# Designing a minibinder for a Bradyrhizobium AraC family regulator

The target is an AraC family transcriptional regulator from an unclassified Bradyrhizobium, possibly a single domain of it.

Target sequence: MVMRFRELIEQHYRDHPPLGFYARKLGVTTARLNSCCRVTTGRSSLALINDRLLTEAKRSLLYSDMTVNEIGVALGYDDAAYFNRFFSRRVGLPPGRFRDTPYLGTAEVDRVHWIKLEL

Starting binder: SDNELLSEAESREVIEKISKYPSFSPEQLEELKKLYFKKNSGKPATRSELPKAVDSFVDYLERQ

Folding the sequences together gives this model.
Amino acid sequence: MVMRFRELIEQHYRDHPPLGFYARKLGVTTARLNSCCRVTTGRSSLALINDRLLTEAKRSLLYSDMTVNEIGVALGYDDAAYFNRFFSRRVGLPPGRFRDTPYLGTAEVDRVHWIKLEL
Amino acid sequence: SDNELLSEAESREVIEKISKYPSFSPEQLEELKKLYFKKNSGKPATRSELPKAVDSFVDYLERQ
Repeated sequence: MVMRFRELIEQHYRDHPPLGFYARKLGVTTARLNSCCRVTTGRSSLALINDRLLTEAKRSLLYSDMTVNEIGVALGYDDAAYFNRFFSRRVGLPPGRFRDTPYLGTAEVDRVHWIKLEL
Repeated sequence: SDNELLSEAESREVIEKISKYPSFSPEQLEELKKLYFKKNSGKPATRSELPKAVDSFVDYLERQ
């Protein structure tokens, strides 16, 4: 299942379909999709989707001539503020700073995972 | 502005507009709305706090 999910992510991640789209294509519920991702990879289904978007953002920043704004649009973010927050929360640097000084990015180490909804 | 106060109806519209990117299921979007408005019932939201609430819910869902 998870290999098929990654193939679907590769085809559709720029379009930002809801999790229900992926679950329907795989013939499972969103809850079952998430459980399978957790068991197989240690990552939630949503995390796998966002990991693919982040990897492509980093690649485009480092290995293309696209502006930050063009990268956001190419990834399906027609709201530049959202793309900037998405990237910065995960990498610890704004996209432009990451392009100039990628060695300062510490997303896997310094990312704070605190939930502010008081759940 | 970041300090602009929003009605509950305006806050619902902003949350829905932002939520097109996080790949929420319809059930997850309804859960976010219930949790946010239960906690903040009767309190006006500032414009800047709504994106933070969505971002925090994404972080929560990624850990589920």

All structures and effects on binding here are a computer model's judgments of the interface, not measurements.

## Helix 3 and the loop after helix 1

Trial 1. What does V58T/L61Q do in the binder's helix 3?

Prediction: V58T/L61Q is a far better predicted binder and becomes the working design. Like the valine before it, T58 only grazes target L46, N50 and R90. Q61 gives up leucine's packing against target L46, while binder F24 settles onto that residue and binder S25 onto target T30. Better seating of this loop may explain the gain, but neither replacement can be credited alone.

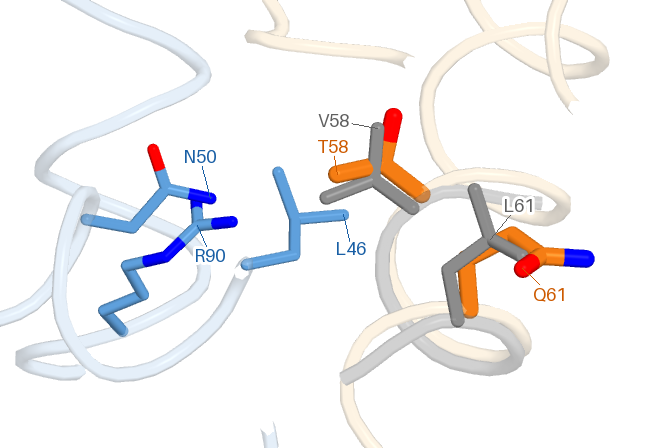
V58T/L61Q beside target L46, N50 and R90, with old side chains gray, new ones orange and target residues blue. Only one of the repeated predictions is pictured each time, with dashes for its possible hydrogen bonds; only those that persist from model to model count as bonds in the text.

Trial 2. What happens with S25Q/P26T, where the loop enters helix 2?

Prediction: S25Q/P26T is predicted to bind much worse. Binder S25 rests against target L19 and T30, and P26 skims target G20. The variant cannot be placed reliably, so no new contacts explain the loss.

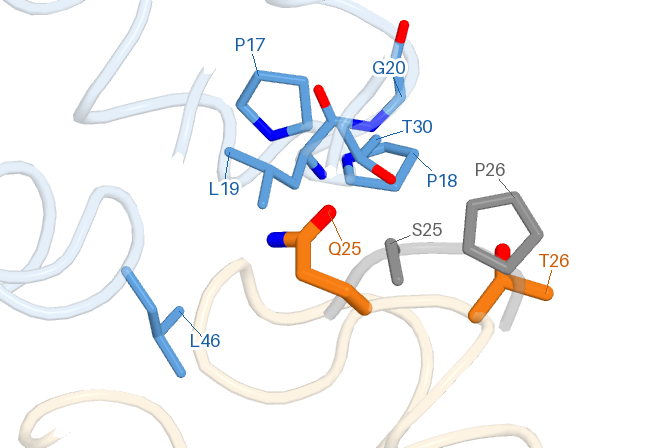
S25Q/P26T laid onto the earlier design's pose, near target L19, G20 and T30.

Trial 3. How does I18E/Y21Q in neighboring helix 1 fare?

Prediction: With I18E/Y21Q, predicted binding is far weaker. Binder Q21 still lies against target Y77 and Y82 but lacks the tyrosine's hydrogen bonds to target H16, D78 and D79. Where I18 only brushes target Y82, E18 pairs with target R85 but also approaches the like-charged D79. Binder K20 loses its salt bridge and S23 its hydrogen bonds, suggesting that the whole patch loosens.

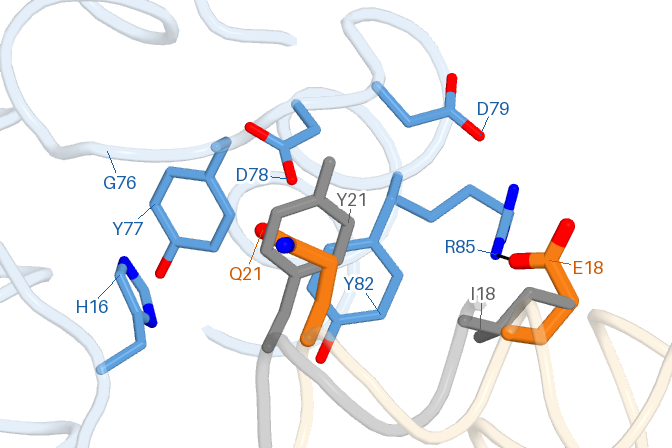
I18E/Y21Q among target H16, Y77, D78, D79, Y82 and R85.

Trial 4. What follows from E62Y/Q64T at the binder's C-terminus?

Prediction: E62Y/Q64T is a much poorer predicted binder. In the working design, E62 forms a salt bridge with target R90, hydrogen-bonds to target S44 and N50, and lies against target L46 and A47. Binder Q64 makes a backbone hydrogen bond to target N34. The variant has no dependable placement, plausibly because tyrosine cannot supply glutamate's charge.

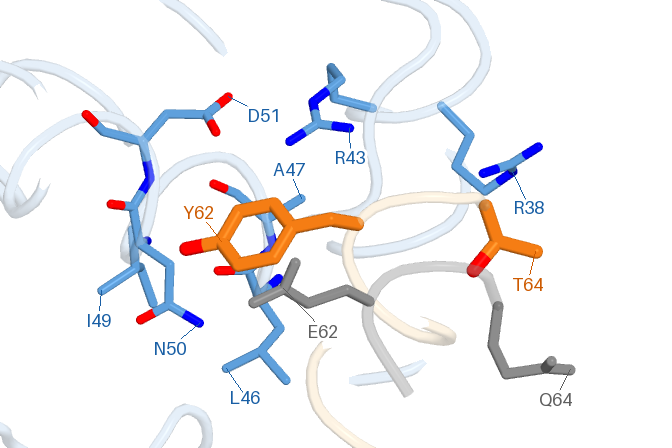
E62Y/Q64T overlaid on the earlier design's pose, near target R38, L46, A47 and N50.

## The target's arginine patch and the surface around L19

Trial 5. How does helix 3 respond to P51W/D59E?

Prediction: P51W/D59E is predicted to bind far worse. Binder W51 retains proline's contact with target R85 and adds target Y82. E59 preserves the salt bridge to target R89, and binder D55 gains one there too. These contacts do not explain the decline.

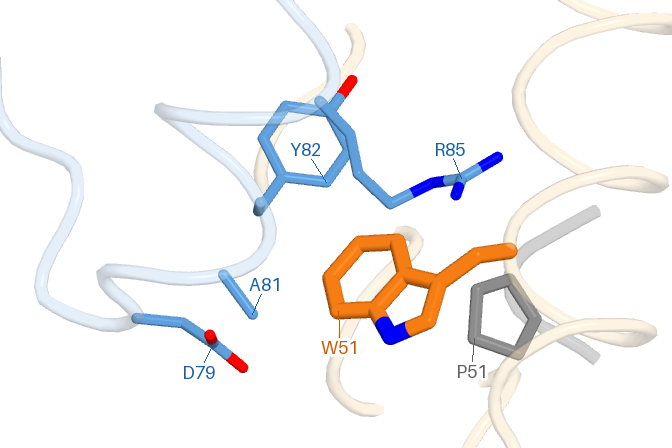
P51W beside target D79, A81, Y82 and R85.

Trial 6. What is the effect of S25T/P51E/T58D?

Prediction: Predicted binding is much weaker with S25T/P51E/T58D. Binder E51 and D58 form new salt bridges with target R85 and R90, respectively, but E51 also sits near the negative target D79. T25 keeps target T30 while losing target L19, and binder F24 no longer packs against target L46. Repulsion and poorer loop packing may outweigh the added charge pairs.

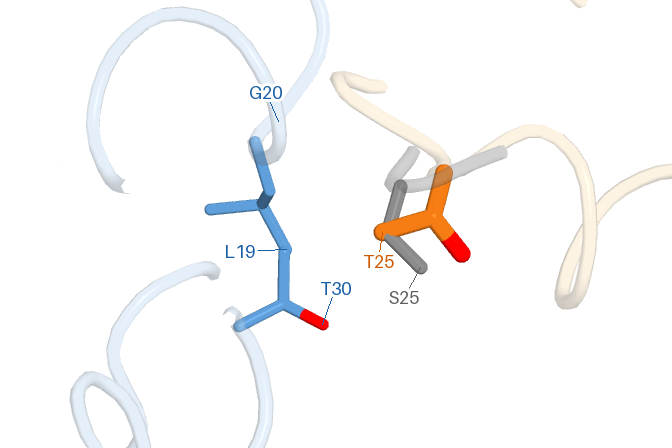
S25T with target L19, G20 and T30.

Trial 7. What about K20N/S23P/S25K in helix 1 and the loop?

Prediction: K20N/S23P/S25K makes a far poorer predicted binder. Beforehand, binder K20 pairs with target D78, S23 hydrogen-bonds to the backbone of target P17 and L19, and S25 meets target L19 and T30. The variant's position is uncertain. Proline has neither a hydroxyl nor a backbone NH, so losing serine's bonds is one possible cause.

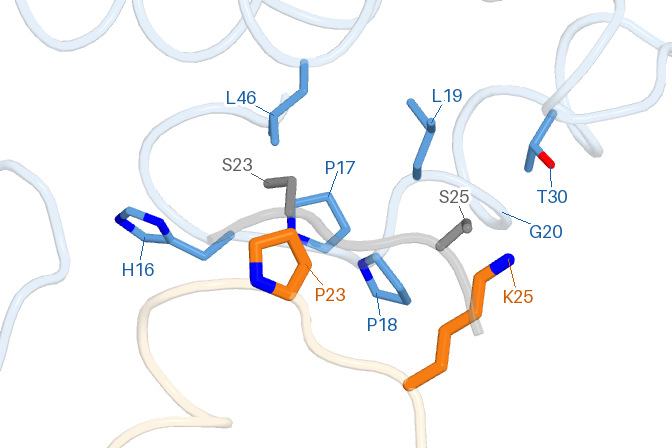
S23P/S25K near target P17, P18, L19 and T30.

## Around target Y82 and L46

Trial 8. Where does P22A/P51A/Q61L leave the design?

Prediction: P22A/P51A/Q61L is predicted to bind better, and all three replacements enter the working design. The restored L61 packs against target L46 again, and binder Q64 gains a backbone hydrogen bond to target R38, although the loop packing from trial 1 recedes. A22 and A51 touch target Y82 and R85, respectively, more lightly than the prolines. Alanine's preference for helices may help, as may leucine's hydrophobic contact.

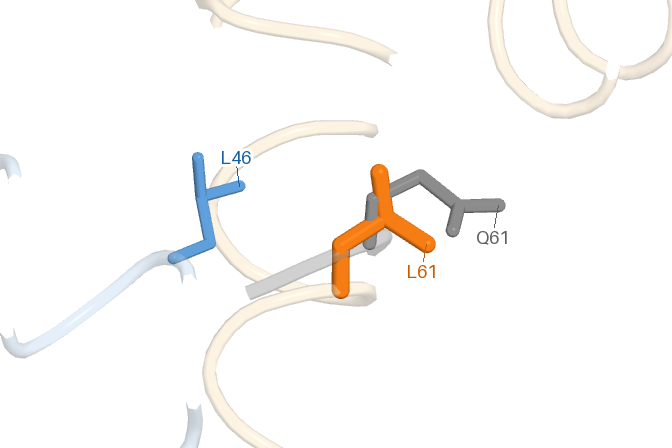
Q61L next to target L46.

Trial 9. What does A22W/L35I/K39R change?

Prediction: A22W/L35I/K39R gives much weaker predicted binding. Whereas A22 brushes target L46 and Y82, W22 reaches target F86 and R90, and binder Y21 loses its hold on target D79. Binder positions 35 and 39 make no lasting target contact before or after. The large ring may disturb the adjacent tyrosine, though its effect is not isolated.

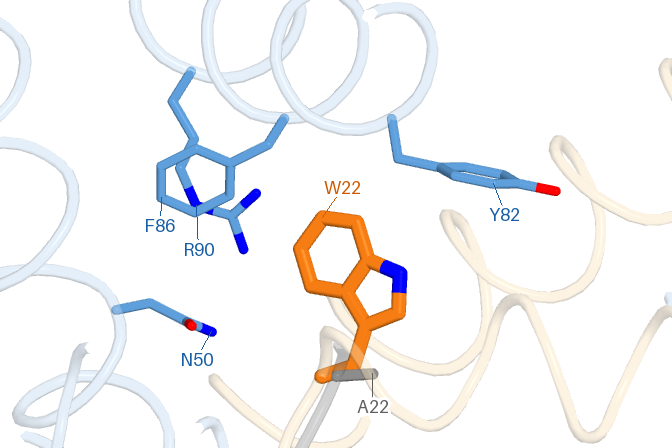
A22W amid target N50, Y82, F86 and R90.

## The charged face of helix 3

Trial 10. How does D59K/E62S/R63K compare with the working design?

Prediction: D59K/E62S/R63K is predicted to bind far worse. It removes the acids that pair with target R89 and R90, while the replaced binder R63 only skims target R38. No reliable pose emerges, which fits a loss of charge complementarity along this helix.

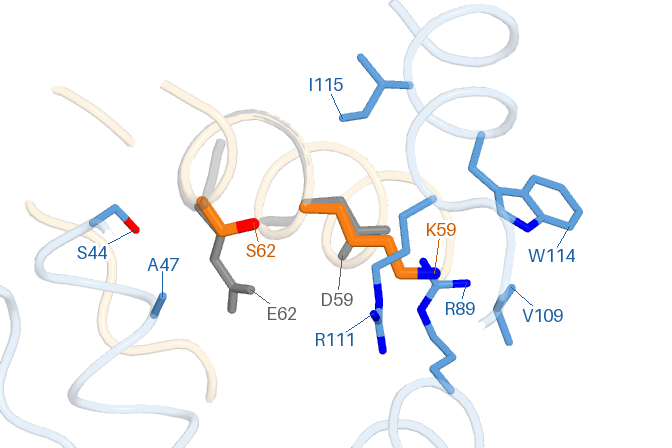
D59K/E62S laid onto the earlier design's pose, near target S44, A47, R89 and R111.

Trial 11. What comes of S25D/E62F?

Prediction: S25D/E62F is a much poorer predicted binder. Binder S25 now has only light contacts around target L19 and T30, whereas E62 still engages target N50 and R90. Phenylalanine's side chain can reproduce neither polar interaction. That is a plausible cause, but the variant's placement is too uncertain to confirm it.

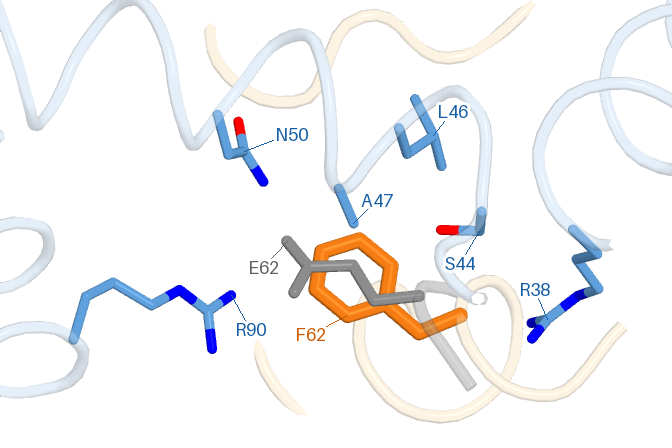
E62F with target S44, L46, A47, N50 and R90.

Trial 12. How does K52R/D59G turn out?

Prediction: For K52R/D59G, predicted binding is far weaker. Binder K52 hardly meets target R85, but R52 presses a positive charge against it, and binder D55 loses its salt bridge there. G59 forfeits the bridge to target R89. Both replacements appear to spoil the charge match, and glycine may also destabilize the helix.

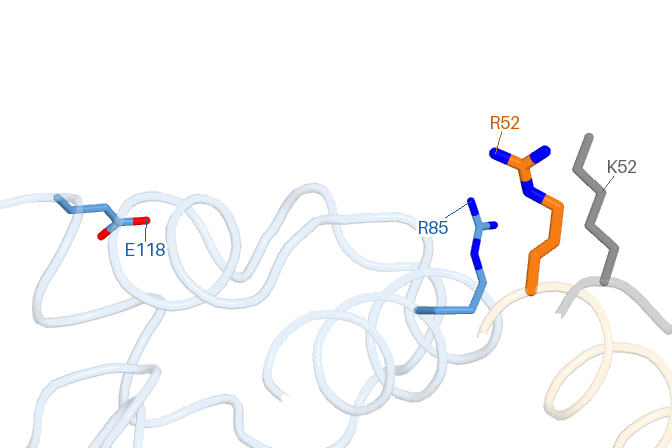
K52R beside target R85 and E118.

Trial 13. What does Y21A/E62D do across helices 1 and 3?

Prediction: Y21A/E62D is predicted to bind much worse. Alanine removes the ring that lies against target Y77, D79 and Y82. Aspartate keeps the charge of binder E62 but has less reach toward target N50 and R90. With no trustworthy pose, either replacement or both could be responsible.

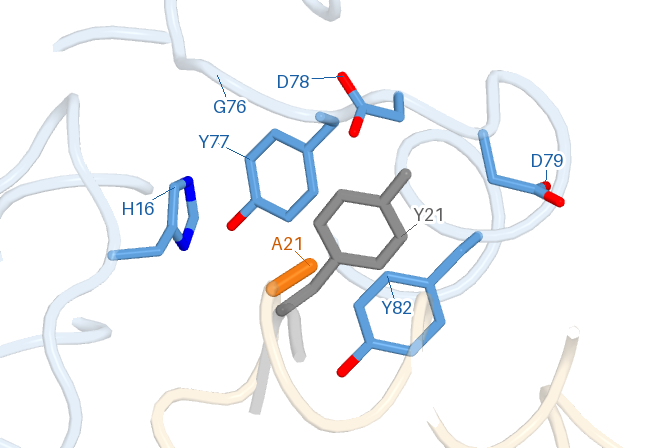
Y21A among target H16, Y77, D78, D79 and Y82.

## Around target R38 and H16

Trial 14. What results from P26D/R63K?

Prediction: P26D/R63K is a better predicted binder and becomes the working design. Binder position 26 has no stable target contact with either side chain, and K63 grazes target R38 just as arginine does. Binder K20 even loses its salt bridge to target D78, so the contacts leave the gain unexplained.

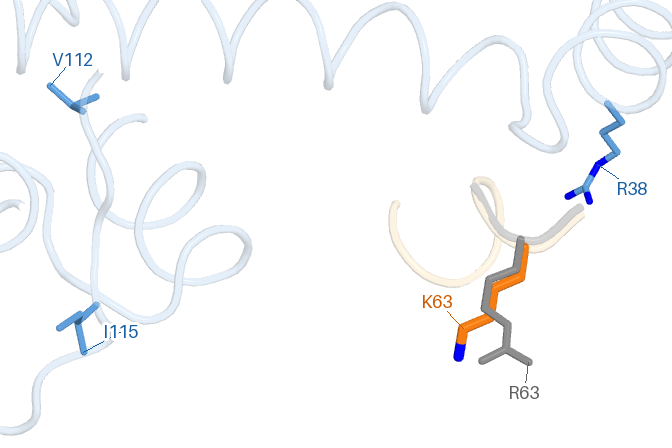
R63K near target R38, V112 and I115.

Trial 15. How does A22I/S23N affect the end of helix 1 and the loop?

Prediction: Predicted binding is weaker with A22I/S23N. Binder I22 packs more fully against target Y82 than alanine does. N23 keeps serine's hydrogen bonds and adds contact with target L46 and I49, but binder R47 loses its salt bridge to target D79. The extra bulk may shift the binder unfavorably.

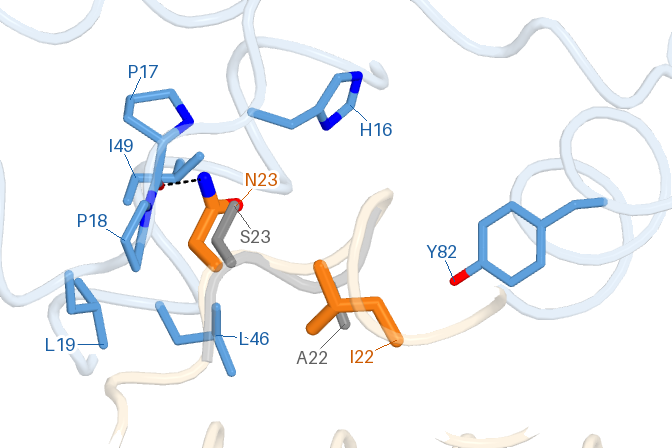
A22I/S23N beside target P17, L19, L46, I49 and Y82.

Trial 16. What happens with S23Y/K63E?

Prediction: S23Y/K63E is a far poorer predicted binder. Binder Y23 trades serine's hydrogen bond to target P17 for bonds to target Y13 and H16, and packs widely, reaching target L53. E63 adds a backbone hydrogen bond to target R38. However, binder Y21 loses its bond to target H16, and binder R47 its bridge to target D79, suggesting that the new ring displaces useful interactions.

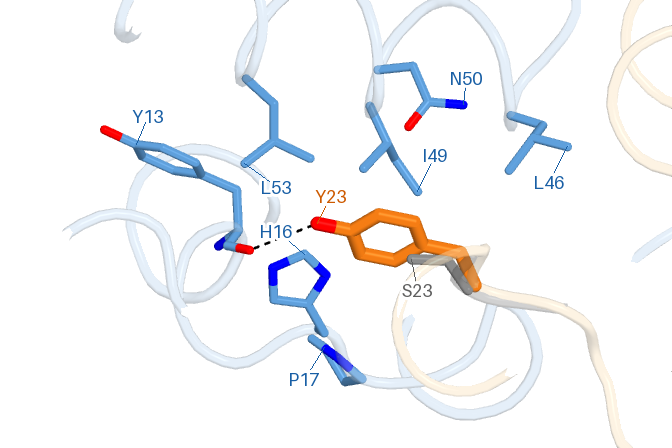
S23Y amid target Y13, H16, P17, L46, I49 and L53.

Trial 17. What is the effect of D2Y/Y21K/E62D?

Prediction: D2Y/Y21K/E62D is predicted to bind much worse. Binder Y2 gains contacts with target D79 and A81, where aspartate scarcely engages. K21 still lies along target Y77 and Y82 but loses the hydrogen bonds to target D78 and D79. D62 bonds to target R38 and S44, yet no longer to target N50 or R90. The losses at these two binder positions probably outweigh the gains.

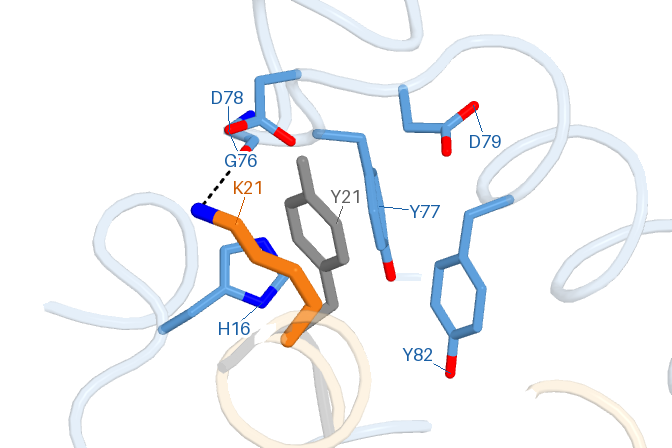
Y21K with target H16, G76, Y77, D78, D79 and Y82.

## What this target wants from a binder

The best design comes from trial 14 and carries P22A/P26D/P51A/V58T/R63K. It is predicted to bind far better than the starting binder, and its interface is modelled with confidence.

Final binder: SDNELLSEAESREVIEKISKYASFSDEQLEELKKLYFKKNSGKPATRSELAKAVDSFTDYLEKQ

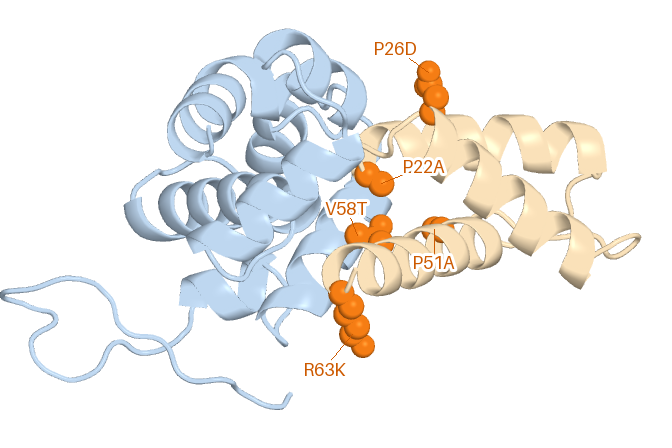
The whole final complex, with the target pale blue, the binder pale orange and side chains that differ from the start as orange spheres.

The predictions favor two anchors on the binder. Y21 offers a ring to target Y77 and Y82 and hydrogen bonds to target H16, D78 and D79. E62 has the charge and length to engage target R90 and N50. Every variant that replaces either is a far poorer predicted binder, although each also carries other replacements.

Around these anchors, the favored binder has acidic D55 and D59 facing the target's R85 and R89, and basic R47 facing target D79. Hydrophobic F24 and L61 cover target L46, I18 meets target Y82, and a small S23 bonds to the target backbone at P17 and L19. Alanine at binder positions 22 and 51, serine at 25 and threonine at 58 are also favored, though none is tested alone.

The predictions argue against bulky side chains at binder positions 22, 23 and 51, and against removing the acids opposite the target's arginines. Extra packing or salt bridges are no assurance of stronger predicted binding, especially when existing contacts are lost in exchange.